# A nanobody against the UPF0250 protein ENK20_04230

A methionine on a strand near the target's C-terminus marks this site, lying against the CDR1 and CDR3 loops of the starting nanobody. The target is ENK20_04230, a UPF0250 protein from Gammaproteobacteria, and the sequence used may be one domain of it. All structures and binding effects described here are computed predictions, not experimental measurements.

Target: MAGDRLELPGIEFPCDFAVKAIGPAGGGLEGEVVAVVRRHAPDLGEGAVRTRPSAGGRYLAVTVRLRARSREQLERIYRELHALESVLMVL

Starting nanobody: DVQLVESGGGVVQPGGSLRLSCVASGYTSGISWMGWYRQAPGKEREKVAHINSRGYIYYADSAKGRFTISRDESKNTVYLQMNSLRPEDTAAYYCRAADEDDIEFYWGQGTLVTVSS

Predicted starting complex, target first:
Amino acid sequence: MAGDRLELPGIEFPCDFAVKAIGPAGGGLEGEVVAVVRRHAPDLGEGAVRTRPSAGGRYLAVTVRLRARSREQLERIYRELHALESVLMVL
Amino acid sequence: DVQLVESGGGVVQPGGSLRLSCVASGYTSGISWMGWYRQAPGKEREKVAHINSRGYIYYADSAKGRFTISRDESKNTVYLQMNSLRPEDTAAYYCRAADEDDIEFYWGQGTLVTVSS
Repeated sequence: MAGDRLELPGIEFPCDFAVKAIGPAGGGLEGEVVAVVRRHAPDLGEGAVRTRPSAGGRYLAVTVRLRARSREQLERIYRELHALESVLMVL
Repeated sequence: DVQLVESGGGVVQPGGSLRLSCVASGYTSGISWMGWYRQAPGKEREKVAHINSRGYIYYADSAKGRFTISRDESKNTVYLQMNSLRPEDTAAYYCRAADEDDIEFYWGQGTLVTVSS
């Protein structure tokens, strides 16, 4: 299905990449997101994970920086993040 | 400041097709994600499909193989082509958009799809 493919023209691997997942605050989003990314990129460095709450505190953005090794690796990460019920948006 | 207007809903027989459209207006460049949800009577609203600014597309299992999401070149309109419709697809279909910078989400008012024999 064409829907699982990232459009990343001109990208060369390996590269530094940032994945952002957004969902409701207070529901364990950070832990779930980090677990998905670490399963596919176990070499996450210190400071790889950053969070930012929305102005009203209702939502949380979780950003994970990784050394992406292939397009397929990123596509698996995106697919698994989208499958999490607590995730509303992946960027 | 962002408004989403859906269209394309209606009544069709099982096996039929419909194409939904959602037009965003009032935005100034912050919309990075658009998608579709649906809510059947007595059920919670559920994800159907969405597309982000990097071109990644997600489909719920109930939509895979039958529905196709697309976005026009201007990035302010999203479509949902629904084929092989079944009575269980009967629902109000809602467009949703998000601004990643402000972490703001917007809903349309919905368009009704009824699939009945």

Residues are numbered sequentially along each chain, without an antibody numbering scheme. Swaps are always in the nanobody, and the starting design is the first running best.

1. The first candidate combines W33G in CDR1 with Y58N in CDR2. W33 rests on target M89, and Y58 on the target's helix residue H82. Predicted affinity is about the same, so neither swap is kept. G33 only grazes target M89 and L91, while N58 stays against H82 and hydrogen-bonds to target D4. Either the tryptophan contributes little or the new contacts offset its removal.

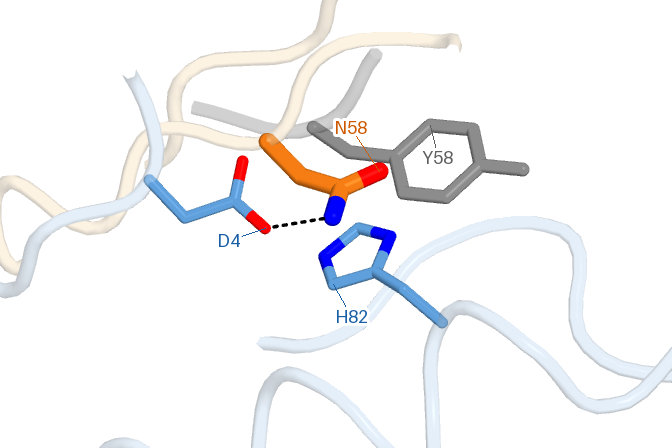
Y58N beside target D4 and H82, with the old side chain gray, the new one orange and target residues blue. Here and below, any dashes link polar atoms that lie close in one sampled model; a bond that most other predictions lack is treated as absent in the text.

2. W33G is now paired with A98L in CDR3, and both original residues touch target M89. The predicted effect is positive, and this candidate becomes the running best. L98 spreads across target I22, M89 and L91, and nanobody R96 gains a hydrogen bond to the backbone of target L88. Leucine plausibly covers this nonpolar strand surface better than alanine, although glycine may help by making room.

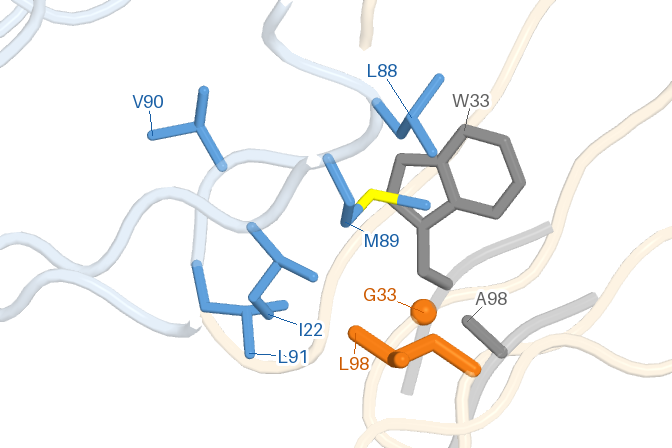
A98L and W33G with target I22, L88, M89, V90 and L91.

3. Next come Y59R and F105V. Nanobody Y59, in CDR2, meets target G3 and D4, while F105, in CDR3, lies against target I22, Y59, L88 and M89. The candidate is expected to be a weaker binder and is set aside. R59 hardly reaches the target, and V105 loses I22 and M89. Reduced nonpolar coverage is a likely cost, but either swap could be responsible.

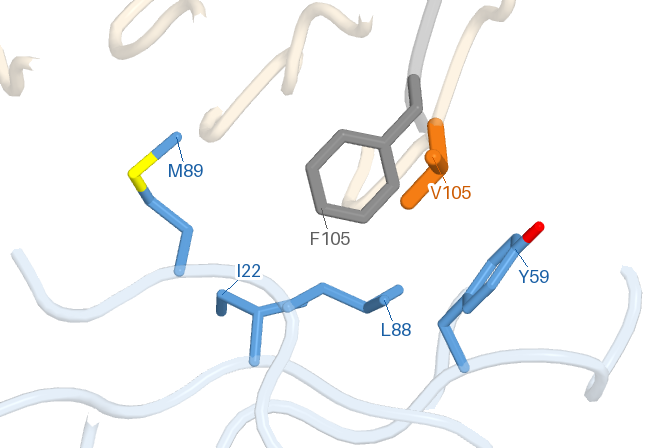
F105V with target I22, Y59, L88 and M89.

4. R54Y and Y56W both alter CDR2. R54 touches target L8, F17 and L91 and hydrogen-bonds to the A18 backbone, while Y56 contacts target D4, R5, L6, Y78 and H82. Predicted affinity is higher, and both swaps join the running best. Y54 keeps the nonpolar neighbors and pairs backbone to backbone with target E7. W56 extends along the helix to E75 and R79 and hydrogen-bonds to H82. An aromatic ring probably suits the greasy surroundings of position 54, and the broader indole spans more helix, though their shares cannot be separated here.

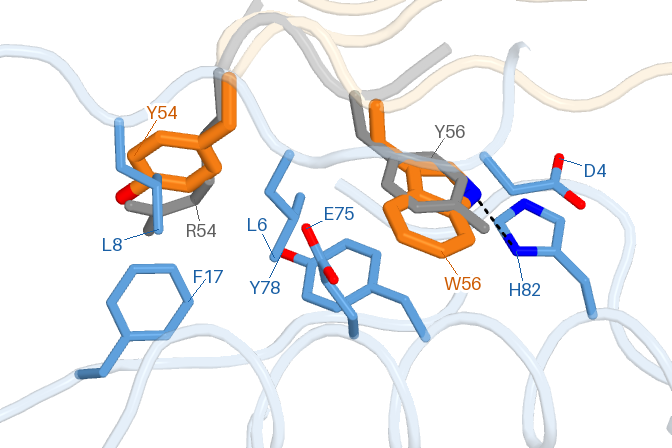
Y56W and R54Y with target D4, L6, L8, F17, E75, Y78 and H82.

5. L98V shortens the side chain that covers target I22, M89 and L91. The predicted effect is strongly negative, so leucine stays. Valine retains M89 and L91 but falls short of I22, and the hydrogen bonds from nanobody D102 and E104 to the target's A55–G56 loop disappear. This single swap suggests that leucine's reach helps seat CDR3 as a whole.

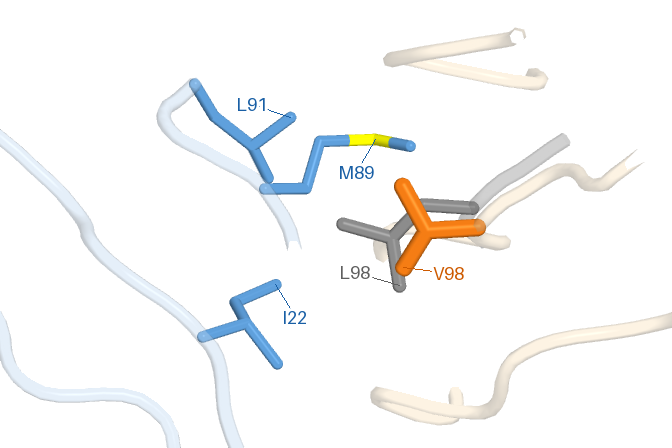
L98V with target I22, M89 and L91.

6. W56I replaces the indole lying between the target's D4–L6 loop and its helix. The model expects a weaker binder, and tryptophan is retained. I56 contacts target L8, F17 and Y78 instead, while nanobody N52 and Y54 lose their hydrogen bonds to the target backbone. Nonpolar character alone seems insufficient, perhaps because a compact, branched side chain settles differently and shifts CDR2.

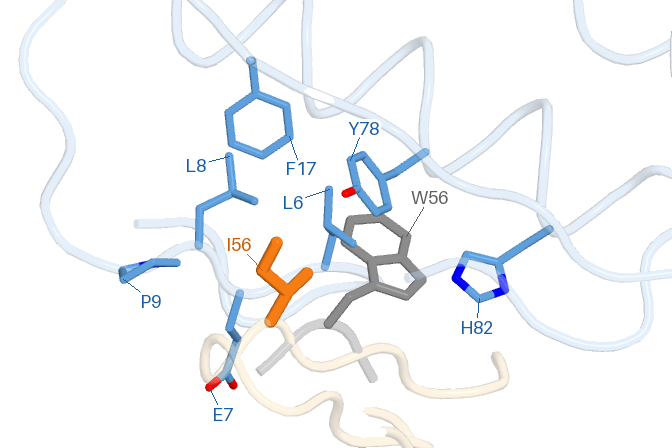
W56I with target L6, L8, F17, Y78 and H82.

7. This candidate carries M34Y and E104Y. M34, in CDR1, only brushes target M89, and E104, in CDR3, hydrogen-bonds to the backbone of target G56. Predicted affinity is much lower, leaving the running best unchanged. Y34 remains marginal, Y104 finds no lasting partner, and nanobody Y54 loses target E7 and F17. The missing glutamate bond may matter, but position 34 usually faces a nanobody's core, where tyrosine could also disturb the loops.

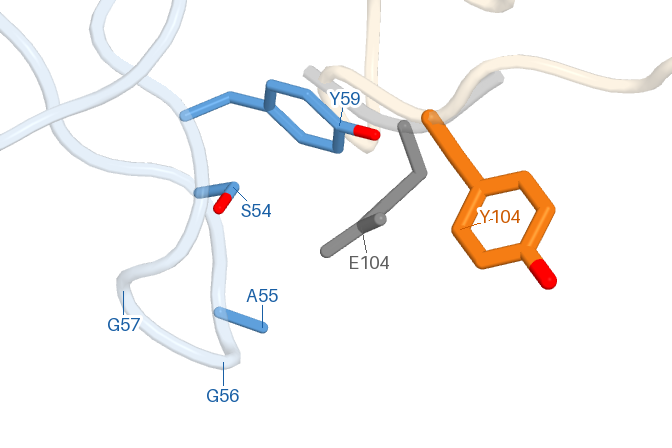
E104Y beside target S54, A55, G56, G57 and Y59.

8. S32I and Y58H change a CDR1 serine at the fringe of target L91 and the tyrosine on target H82. The predicted effect is negative, and both are dropped. I32 makes fuller contact with L91 and H58 still meets H82, but nanobody E100 loses L91. Isoleucine may simply displace a neighbor, although the contacts give no firm explanation.

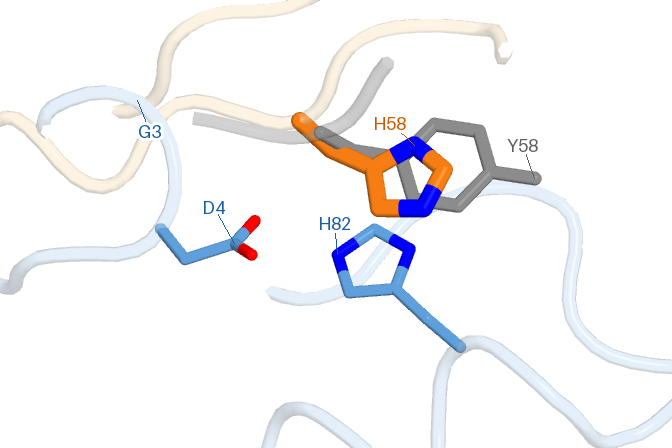
Y58H with target G3, D4 and H82.

9. N52Q and Y59F are both in CDR2. N52 hydrogen-bonds to the backbone of target V90 and touches L91, whereas nanobody Y59 scarcely meets target G3. This candidate is expected to bind more weakly and is not kept. Q52 preserves the hydrogen bond, but both it and nanobody Y54 lose L91, and F59 touches target A2. The longer amide may push CDR2 off the strand, though its effect is not isolated.

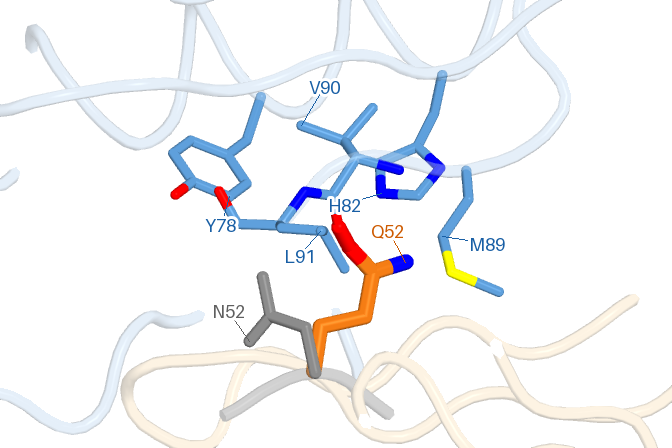
N52Q with target Y78, H82, M89, V90 and L91.

10. W56Y is combined with D102E. W56 spans the target's N-terminal loop and helix, and D102, in CDR3, pairs backbone to backbone with target A55. Predicted affinity falls sharply, so the running best stands. Y56 hydrogen-bonds to the backbone of target R79 but loses R5 and E75. E102 only skims target S54 and A55, and the bond from nanobody E104 to target G56 goes too. Both CDRs appear to loosen, so neither swap can be singled out.

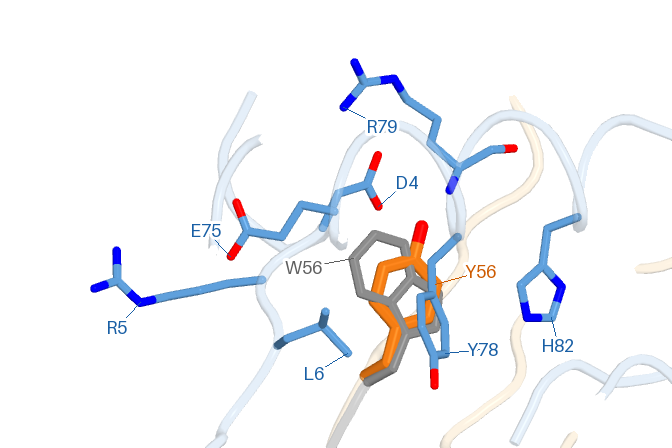
W56Y with target D4, R5, L6, E75, Y78, R79 and H82.

11. Here W56Y accompanies D102R, a charge reversal at the residue paired with target A55, while the outgoing W56 again lies across the target's loop and helix. The predicted effect is negative, and neither swap is adopted. Y56 misses target E75 and R79, and R102 loses the A55 bond. Since glutamate also loses that bond, aspartate's short shape may matter more than its charge, though W56Y clouds both comparisons.

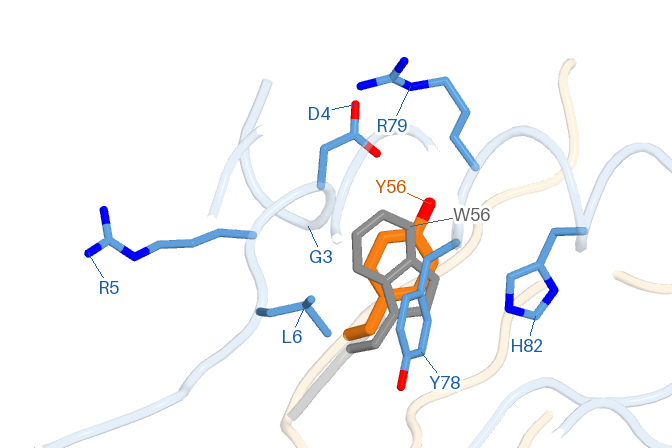
W56Y with target D4, R5, L6, Y78, R79 and H82.

12. Y54W and Y58I exchange the tyrosines that sit on target L8, F17 and L91 and on target H82, respectively. A weaker binder is expected, and the running best holds. W54 reaches target I11 but gives up L91 and the E7 backbone bond, while I58 stays on H82. Nanobody E100 also loses its salt bridge to target K20. The indole may be too bulky to keep CDR2 aligned, although the pairing leaves this uncertain.

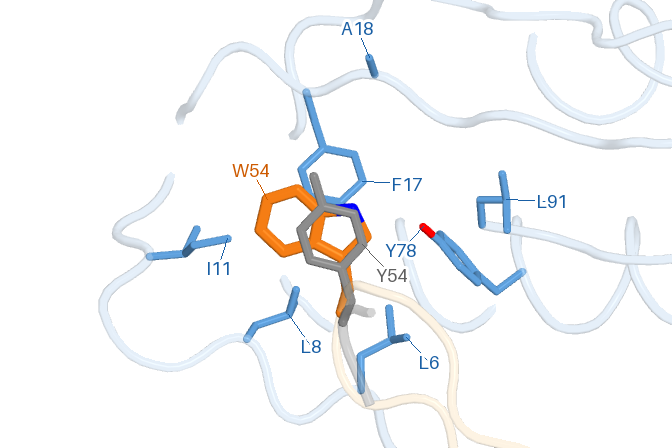
Y54W with target L6, L8, I11, F17, A18 and L91.

13. E100L replaces the CDR3 glutamate that forms a salt bridge with target K20, touches L91 and bonds through its backbone to target R52. Predicted affinity is higher, making this the running best. L100 keeps the L91 contact and the backbone bond, and now lies against K20, though nanobody W56 loses its hydrogen bond to H82. Lysine has a long hydrocarbon stem, and covering it alongside L91 probably pays better than a salt bridge that requires stripping water from two charges.

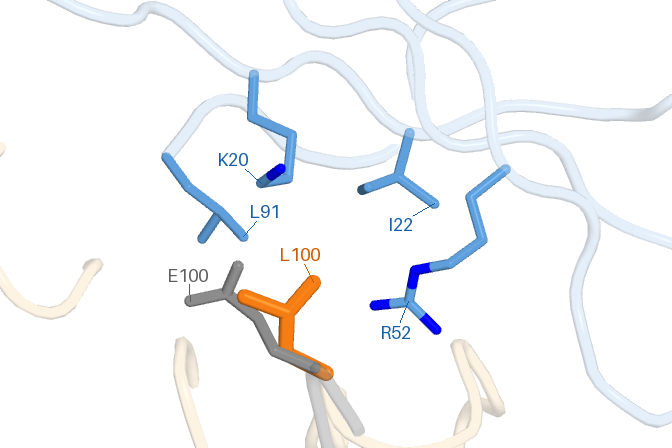
E100L with target K20, I22, R52 and L91.

14. W56Y is tested alone, replacing the contacts of W56 with target D4, R5, L6, E75, Y78 and R79. The candidate is expected to be a much weaker binder and is discarded. Y56 touches L6, Y78 and H82 and bonds to the R79 backbone, but leaves D4, R5 and E75. Nanobody D102 and E104 also lose their bonds to the target backbone. In this setting, the indole seems to steady the interface well beyond its own neighbors.

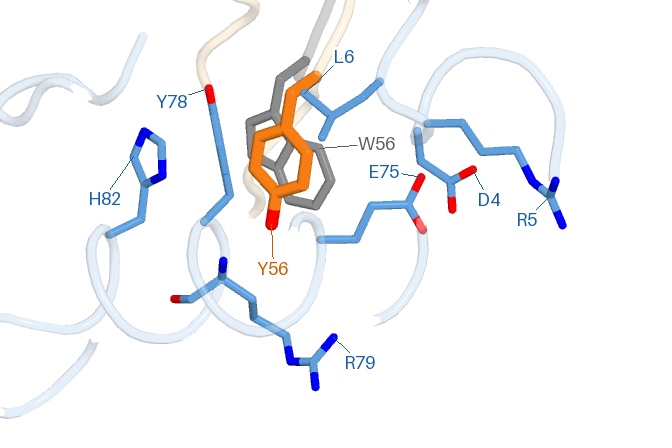
W56Y with target D4, R5, L6, E75, Y78, R79 and H82.

15. W56Y is joined by Y58I, altering both the residue that spans the target's loop and helix and the one on target H82. Predicted affinity is essentially unchanged, so the running best stays. Y56 touches target D4, L6, Y78 and H82, I58 meets H82, and the CDR3 bonds survive. Isoleucine apparently offsets the predicted cost of W56Y, which suggests the two positions are coupled, but the contacts do not show how.

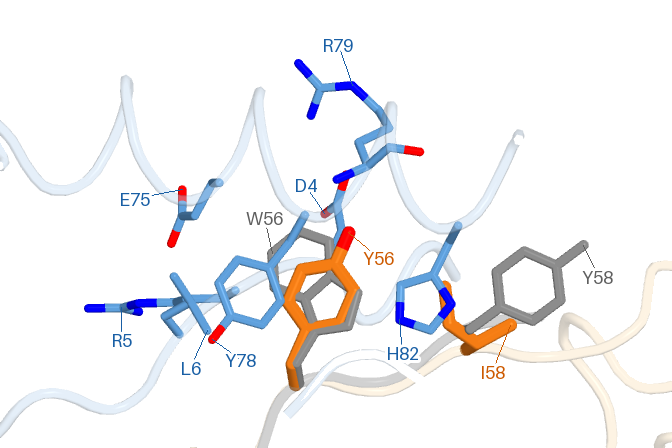
W56Y and Y58I with target D4, R5, L6, E75, Y78, R79 and H82.

16. This candidate introduces G33D and E104L. G33 is barely in reach of target M89, while E104 bonds to the target G56 backbone and forms a salt bridge with target R58. The predicted effect is strongly negative, and both swaps are rejected. D33 puts a charge against nonpolar M89, L104 has no steady contact, and nanobody Y54 loses target E7 and F17. Either a poorly solvated carboxylate or the lost polar anchor could account for this.

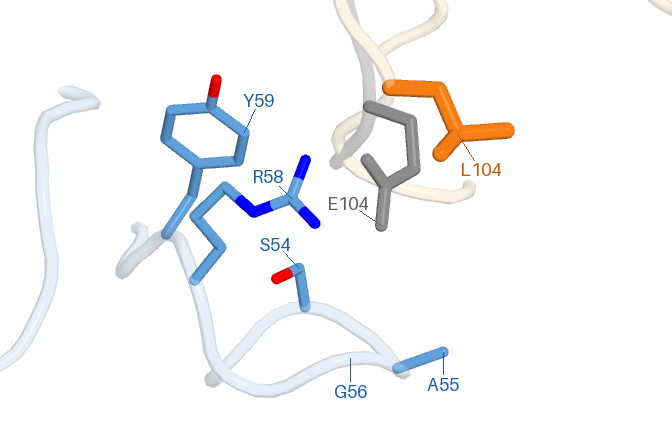
E104L with target S54, A55, G56, R58 and Y59.

17. W56Y and D102E return, now alongside L100. As before, W56 bridges the target's loop and helix, and D102 pairs with target A55. Predicted affinity is far lower, and neither is kept. Y56 loses target R5, E75 and R79, E102 loses the A55 bond, and nanobody I103 slips off target I22. Because W56Y alone carries a large predicted penalty, the contribution of D102E remains unclear.

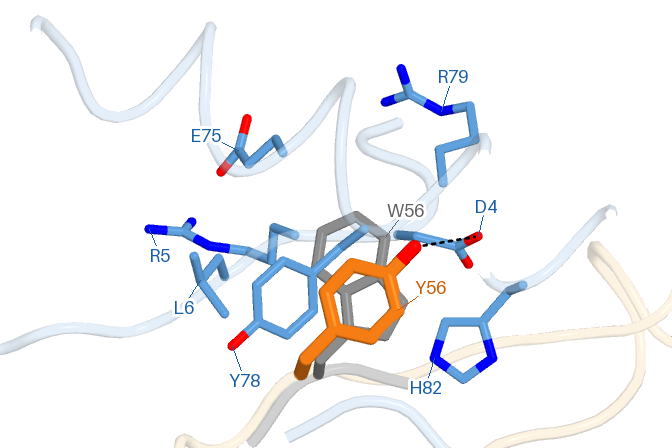
W56Y with target D4, R5, L6, E75, Y78, R79 and H82.

The best design overall is candidate 13, carrying W33G, R54Y, Y56W, A98L and E100L. It is expected to be a much stronger binder than the starting nanobody, and its interface is modelled with confidence.

Final nanobody: DVQLVESGGGVVQPGGSLRLSCVASGYTSGISGMGWYRQAPGKEREKVAHINSYGWIYYADSAKGRFTISRDESKNTVYLQMNSLRPEDTAAYYCRALDLDDIEFYWGQGTLVTVSS

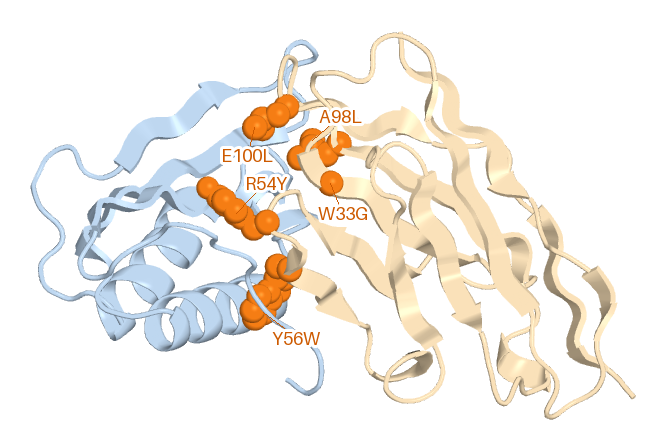
The final complex, with the target pale blue, the nanobody pale orange and side chains that differ from the start as orange spheres.

Against this target, the predictions favor nonpolar coverage of the strands. Leucine at nanobody position 98 spans target I22, M89 and L91, and leucine at 100 covers K20 and L91, with I103 and F105 completing the patch. In CDR2, they favor tryptophan at 56, between the target's N-terminal loop and helix, and less decisively tyrosine at 54, against target L8 and F17. Nanobody N52, D102 and E104 supply hydrogen bonds to the target backbone and appear worth keeping, although each was changed only alongside another swap.

The clearest things to avoid, according to the predictions, are shortening position 98 to valine and replacing W56 on its own with tyrosine or isoleucine. Weaker evidence argues against extra bulk at 54, a smaller residue at 105, a charge at 33 and a nonpolar or aromatic residue in place of E104.